The target is the divalent-cation tolerance protein CutA from Actinomycetes.

Target sequence: MTAENVVVTTTTDSEDAARSLAAGAIEARLGACAQVLGPVTSVYRWEGAVQTEPEWRVEIKTTARRSEELTAHLLEHHTYDTPEVITTPITGGSPAYLSWLAEETR

Starting antibody Fv, numbered sequentially along each chain: VH: QVQLVQSGAEVKKPGSSVKVSCKASGGTFRKLIISWVRQAPGQGLEWMGGIIIIDDITNYAQKFQGRVTITADESTSTAYMELSSLRSEDTAVYYCARAKKQFGHIRFDVWGKGTTVTVSS VL: QSVLTQPPSVSAAPGQKVTISCSGSSSNIGSYSVSWYQQLPGTAPKLLIYDKKPGSSGIPDRFSGSKSGTSATLGITGLQTGDEADYYCGTADKSLSLGLVFGGGTKLTVL

All structures and effects described here are predictions from a model, and real binding may differ.

What does VH I52W+D55Y+K101N do to the starting design, our first reference? Predicted binding stays about the same, so the reference stands. In CDR-H2, VH W52 reaches target S14 and A17, while VH Y55 extends from target A17 to S20, L21 and H77. In CDR-H3, VH N101 trades a salt bridge with target D13 for a hydrogen bond, so gains and losses may cancel.

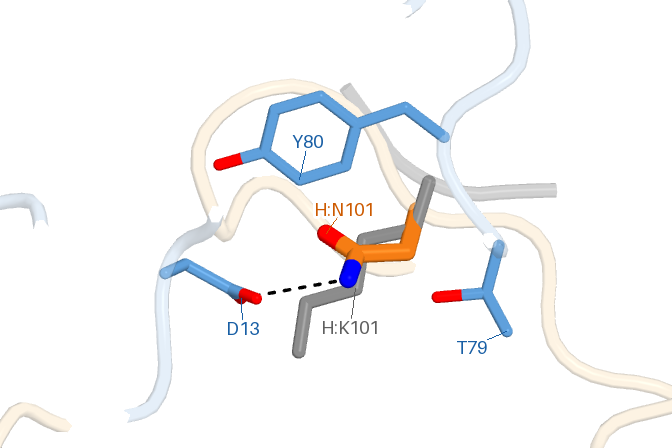
VH K101N near target D13, T79 and Y80, with the old side chain gray, the new one orange and target residues blue. Each close-up shows one of several predicted models, with close polar atoms joined by dashes; the description keeps to bonds found in a majority of the models.

How does VH A99T+Q102E+R107Y fare in CDR-H3? It is expected to be a weaker binder, and the model cannot place it reliably. In the reference, VH R107 pairs with target D81, and VH Q102 hydrogen-bonds to the backbone of target D81 and T82. Removing a positive charge and adding a negative one beside that aspartate is plausibly unfavorable.

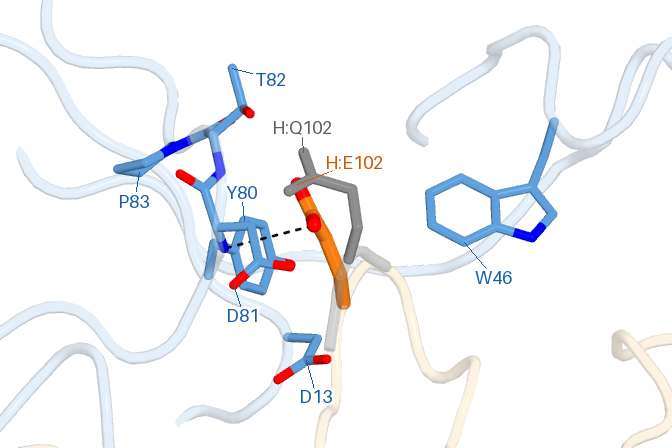
VH Q102E with target W46, Y80, D81 and T82.

What about VH I54S+H105M with VL S33K? A weaker binder is expected, again with an uncertain pose. VH I54 lay against target H77, VH H105 hydrogen-bonded to target Y44, and VL S33 to target W46 and E47. Any of these contacts might suffer.

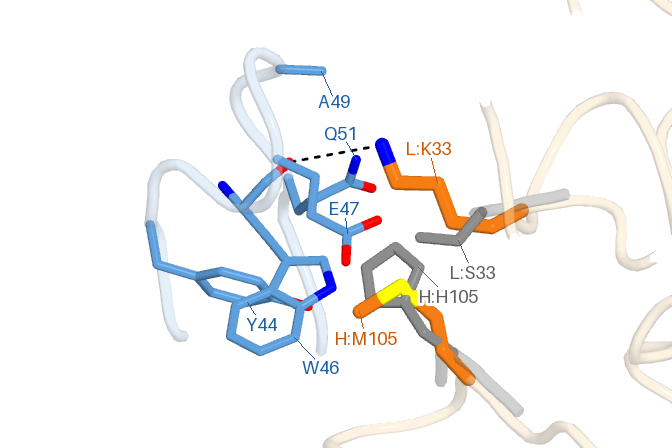
VL S33K and VH H105M near target Y44, W46 and E47.

What happens with VH T28L+K101Y and VL D51Y? This too is expected to be a weaker binder, with no dependable new contacts to inspect. VH T28 only grazed target E76, and VL D51 sat near the like charge of target E47. Tyrosine cannot keep the salt bridge from VH K101 to target D13, though that loss alone is a doubtful explanation, since the asparagine design tolerated it.

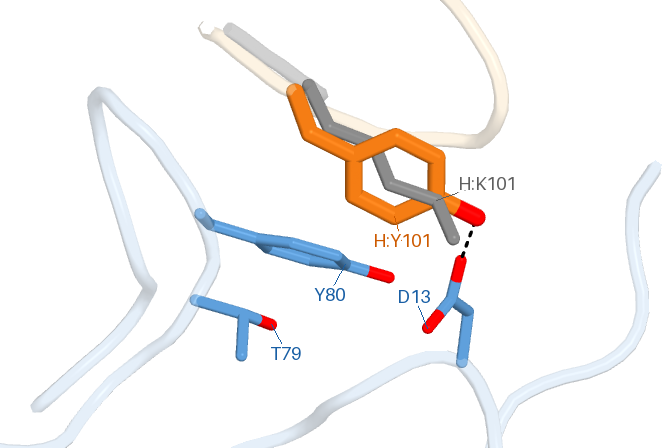
VH K101Y near target D13, T79 and Y80.

Where does VH K31E+Q102H leave us? With what is expected to be a weaker binder, whose position is unresolved. VH K31, in CDR-H1, bonded to the backbone of target L75 and rested on E76, which a glutamate could repel. Histidine may also fit poorly where VH Q102 nestled among target W46, Y80 and T82.

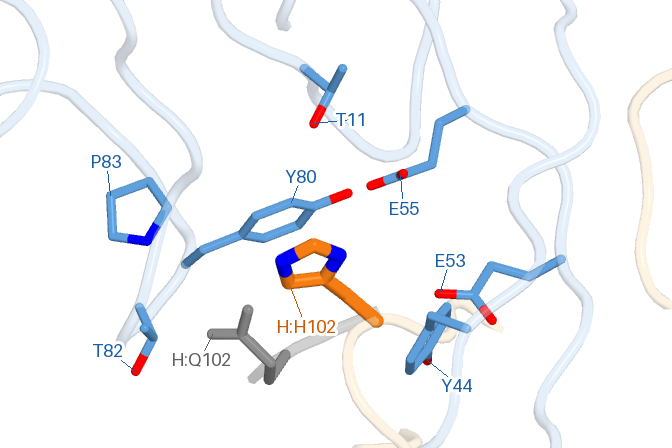
VH Q102H with target Y44, Y80 and T82.

What do two arginines, VH K100R+F103R, bring? The design is expected to be a stronger binder and becomes the reference. VH R100 keeps the lysine's salt bridge to target D81. VH F103 packed against target Y44, W46 and E55, whereas arginine lies along Y44 and Y80 and forms a salt bridge with E55. That new charge pair is the likeliest benefit, although neither mutation is tested alone.

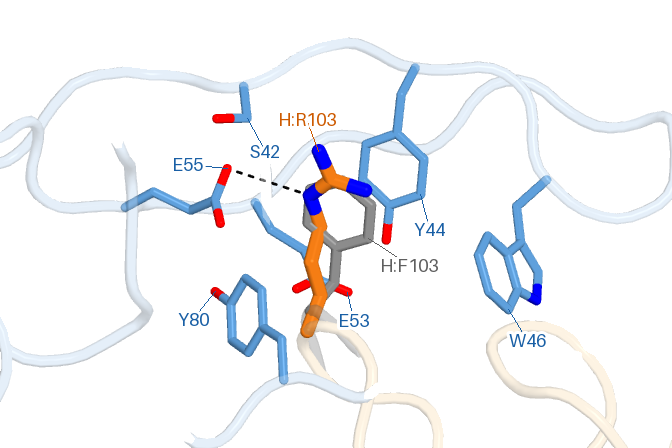
VH F103R among target Y44, W46, E55 and Y80.

How does VH H105V with VL S31A compare? It is expected to be a much weaker binder, and no clear pose emerges. VL S31 hardly reached target Q51, but VH H105 hydrogen-bonded to target Y44 and W46 and packed against the latter. Valine's side chain cannot make such bonds, so it is the main suspect.

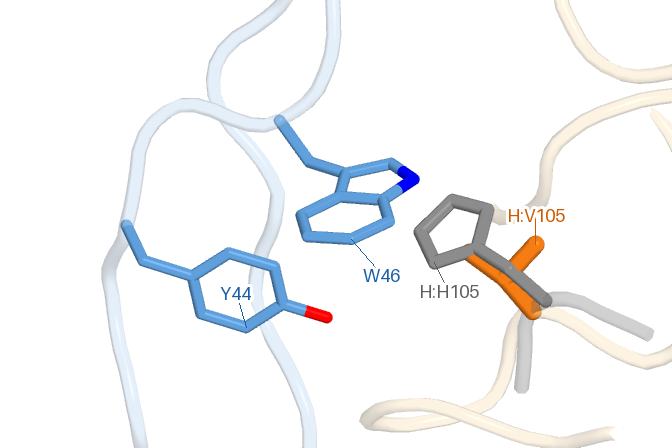
VH H105V beside target Y44 and W46.

What does VH Q102S do by itself? A much weaker binder is expected. Glutamine touched target W46, Y80 and T82 and hydrogen-bonded to the T82 backbone, while serine retains only W46. VL Y32 picks up contacts with target E53, but these evidently do not compensate. The site seems to need glutamine's reach as well as its polarity.

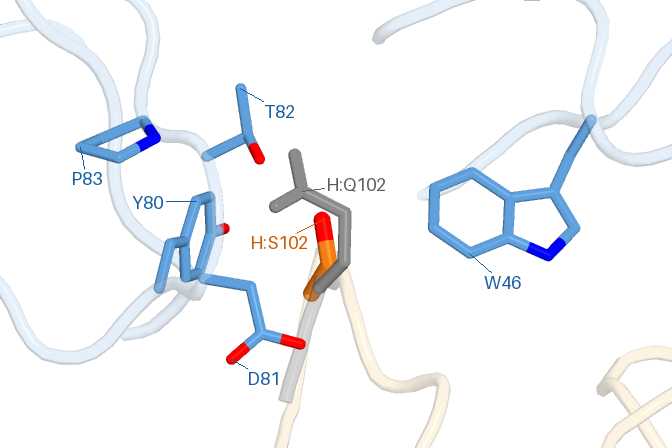
VH Q102S with target W46, Y80 and T82.

What comes of the larger side chains in VH I52Y+G104R? Predicted strength is essentially unchanged, and the reference stays. VH Y52 packs against target A17 and T79, where isoleucine made little contact. However, VH R104 merely brushes target D13 and E53, and the glycine's backbone hydrogen bond to E53 is gone. A positive charge near acids need not find a partner.

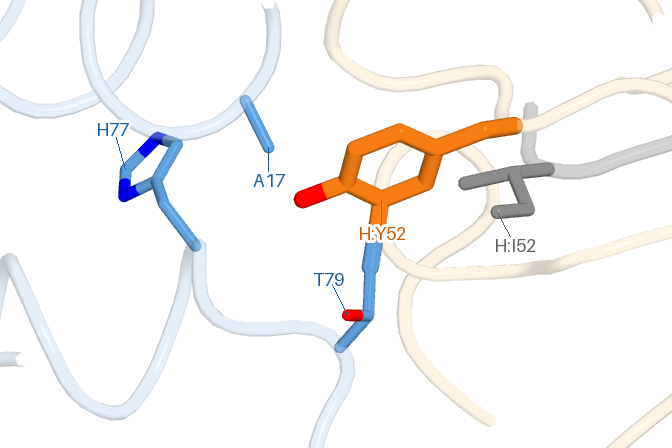
VH I52Y near target A17, H77 and T79.

What follows from reversing a charge in CDR-L2 with VL D51K? This is expected to be a stronger binder, and it takes over as the reference. The aspartate sat against target E47, negative beside negative, while lysine packs on both W46 and E47. No salt bridge appears, and VH G104 and H105 lose hydrogen bonds to target E53 and W46 respectively, so relief of repulsion and better packing probably explain the gain.

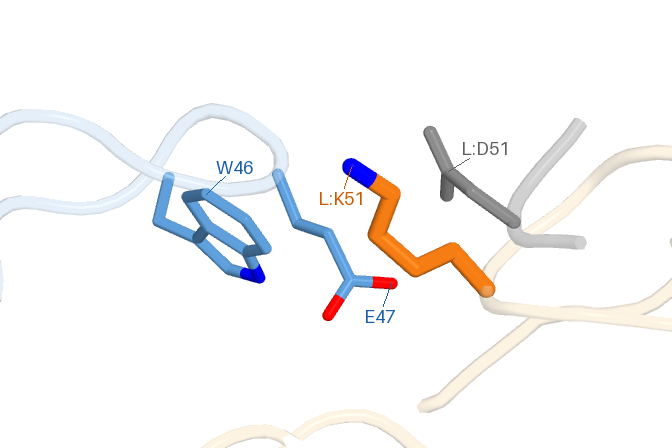
VL D51K beside target W46 and E47.

And VH D55R+R103I with VL K51N? The combination is expected to be a much weaker binder. VH I103 touches the same residues as arginine but loses the salt bridge to target E55. VL N51 gives up target W46, and VH R55 swaps a hydrogen bond to target S20 for packing on A17 and S20. Losing two positive charges beside target glutamates may be the main cost.

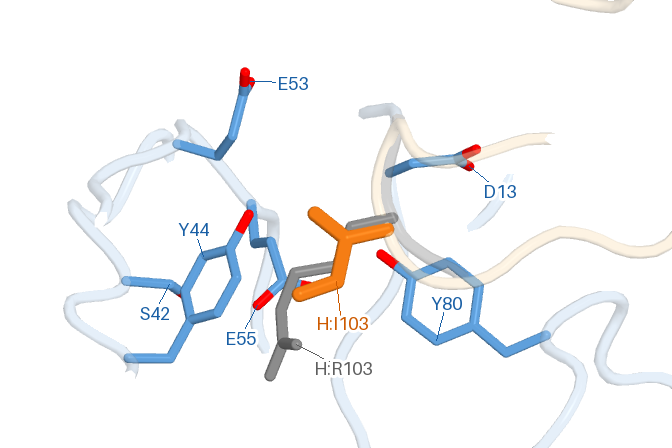
VH R103I among target Y44, E53, E55 and Y80.

What is the effect of VH R30A with VL S33N? We get what is expected to be a much weaker binder, without a trustworthy pose. VH R30 only skimmed target H77, whereas VL S33 hydrogen-bonded to target W46 and E47. Asparagine may be too large for that spot, but the lost arginine could matter too.

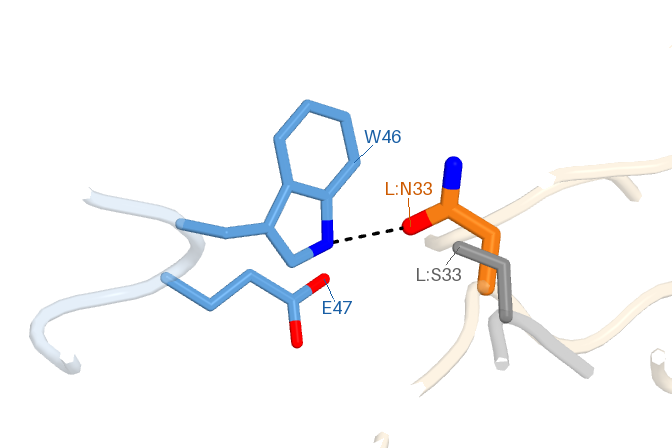
VL S33N beside target W46 and E47.

How does VH D55N+K101R+R103H turn out? It is expected to be a much weaker binder. VH N55 keeps the hydrogen bond to target S20, and VH R101 keeps the bridge to target D13 while adding hydrogen bonds to T12 and T79. VH H103, however, offers target E55 a hydrogen bond in place of a salt bridge and leaves E53 and Y80. As with isoleucine, this suggests that the charge at VH 103 matters.

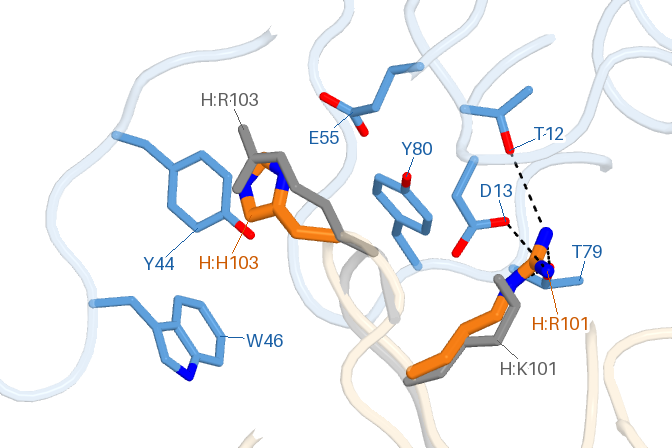
VH R103H and K101R with target D13, Y44, E55 and T79.

What changes with VL Y32S in CDR-L1? The design is expected to bind about as well, so the reference holds. Tyrosine made only glancing contact with target E53, and serine makes no lasting contact, so the ring apparently contributes little.

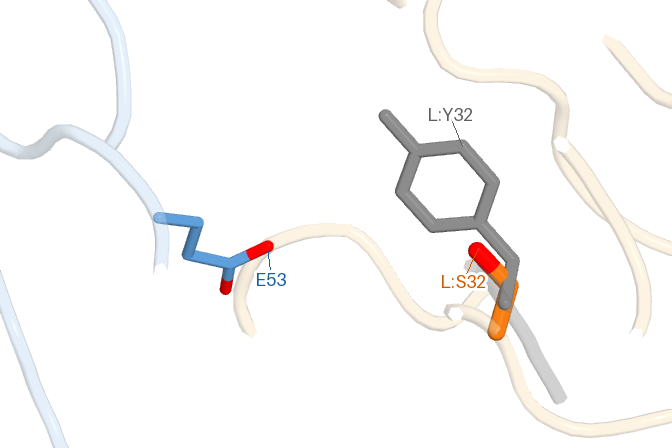
VL Y32S near target E53.

What about VL K52N, next door to VL K51? Predicted binding is again level with the reference, which stays. Both lysine and asparagine sit at the fringe of target E47, and VH G104 regains its backbone bond to target E53 without evident benefit. The charge here seems dispensable.

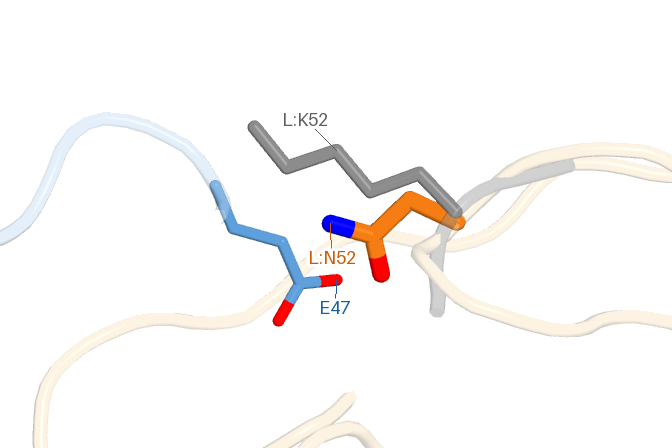
VL K52N near target E47.

What does VH D55H+T58A with VL A92N give? It is expected to be a stronger binder and replaces the reference. VH H55 keeps the aspartate's hydrogen bond to target S20, adds one to the backbone of H77, and packs against A17, S20 and L21. VH I33 also settles onto target T79. VH 58 and VL 92 have no steady contact before or after, so histidine is the probable contributor, though it is not tested alone.

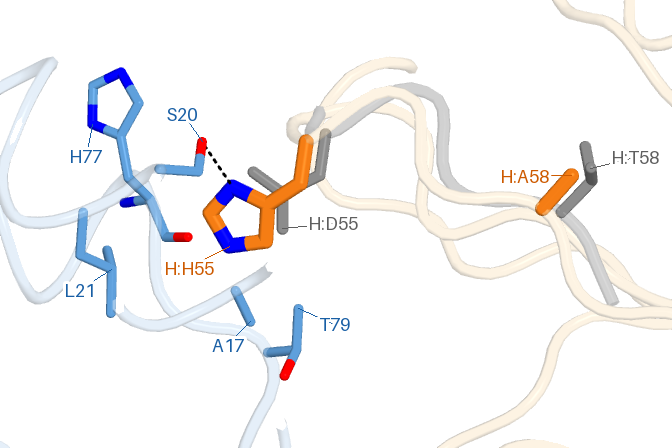
VH D55H and T58A, with target A17, S20, L21, H77 and T79.

This last reference is the best design overall and is expected to be a much stronger binder than the start. It carries VH D55H+T58A+K100R+F103R and VL D51K+A92N.

Final sequence: VH: QVQLVQSGAEVKKPGSSVKVSCKASGGTFRKLIISWVRQAPGQGLEWMGGIIIIHDIANYAQKFQGRVTITADESTSTAYMELSSLRSEDTAVYYCARARKQRGHIRFDVWGKGTTVTVSS VL: QSVLTQPPSVSAAPGQKVTISCSGSSSNIGSYSVSWYQQLPGTAPKLLIYKKKPGSSGIPDRFSGSKSGTSATLGITGLQTGDEADYYCGTNDKSLSLGLVFGGGTKLTVL

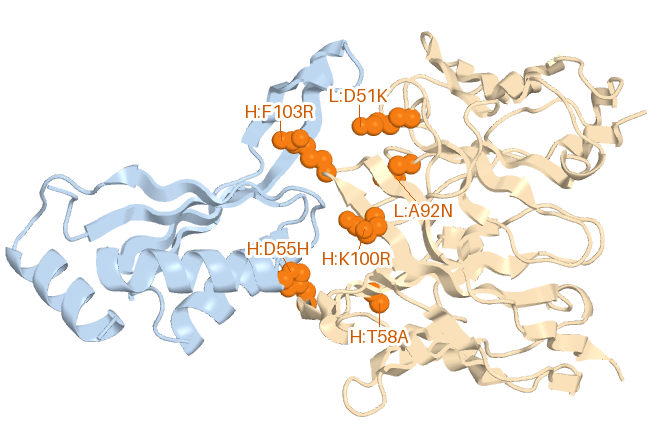
The final complex, with the target pale blue, the binder pale orange and the side chains that differ from the start as orange spheres.

So what does CutA want from a binder? The predictions favor positive side chains that meet its acids directly. In CDR-H3, VH R100 and R107 pair with target D81, VH K101 with D13, and VH R103 with E55. VL K51 lies beside target E47, and VH R30 and K31 pair with target E76 in the final model.

They also favor polar side chains of the right size among the target's aromatics: VH Q102 reaching past W46 and Y80 to the backbone, VH H105 at Y44 and W46, and the small VL S33 at W46 and E47. At VH 55, a ring that both packs and hydrogen-bonds appears to suit the target's helical patch around S20 and H77.

The models argue against shortening VH Q102, removing the charge at VH 103, or putting an acid next to a target acid. Extra bulk at VH 52 brings no evident predicted gain, while VL 32 and VL 52 tolerate the substitutions tried.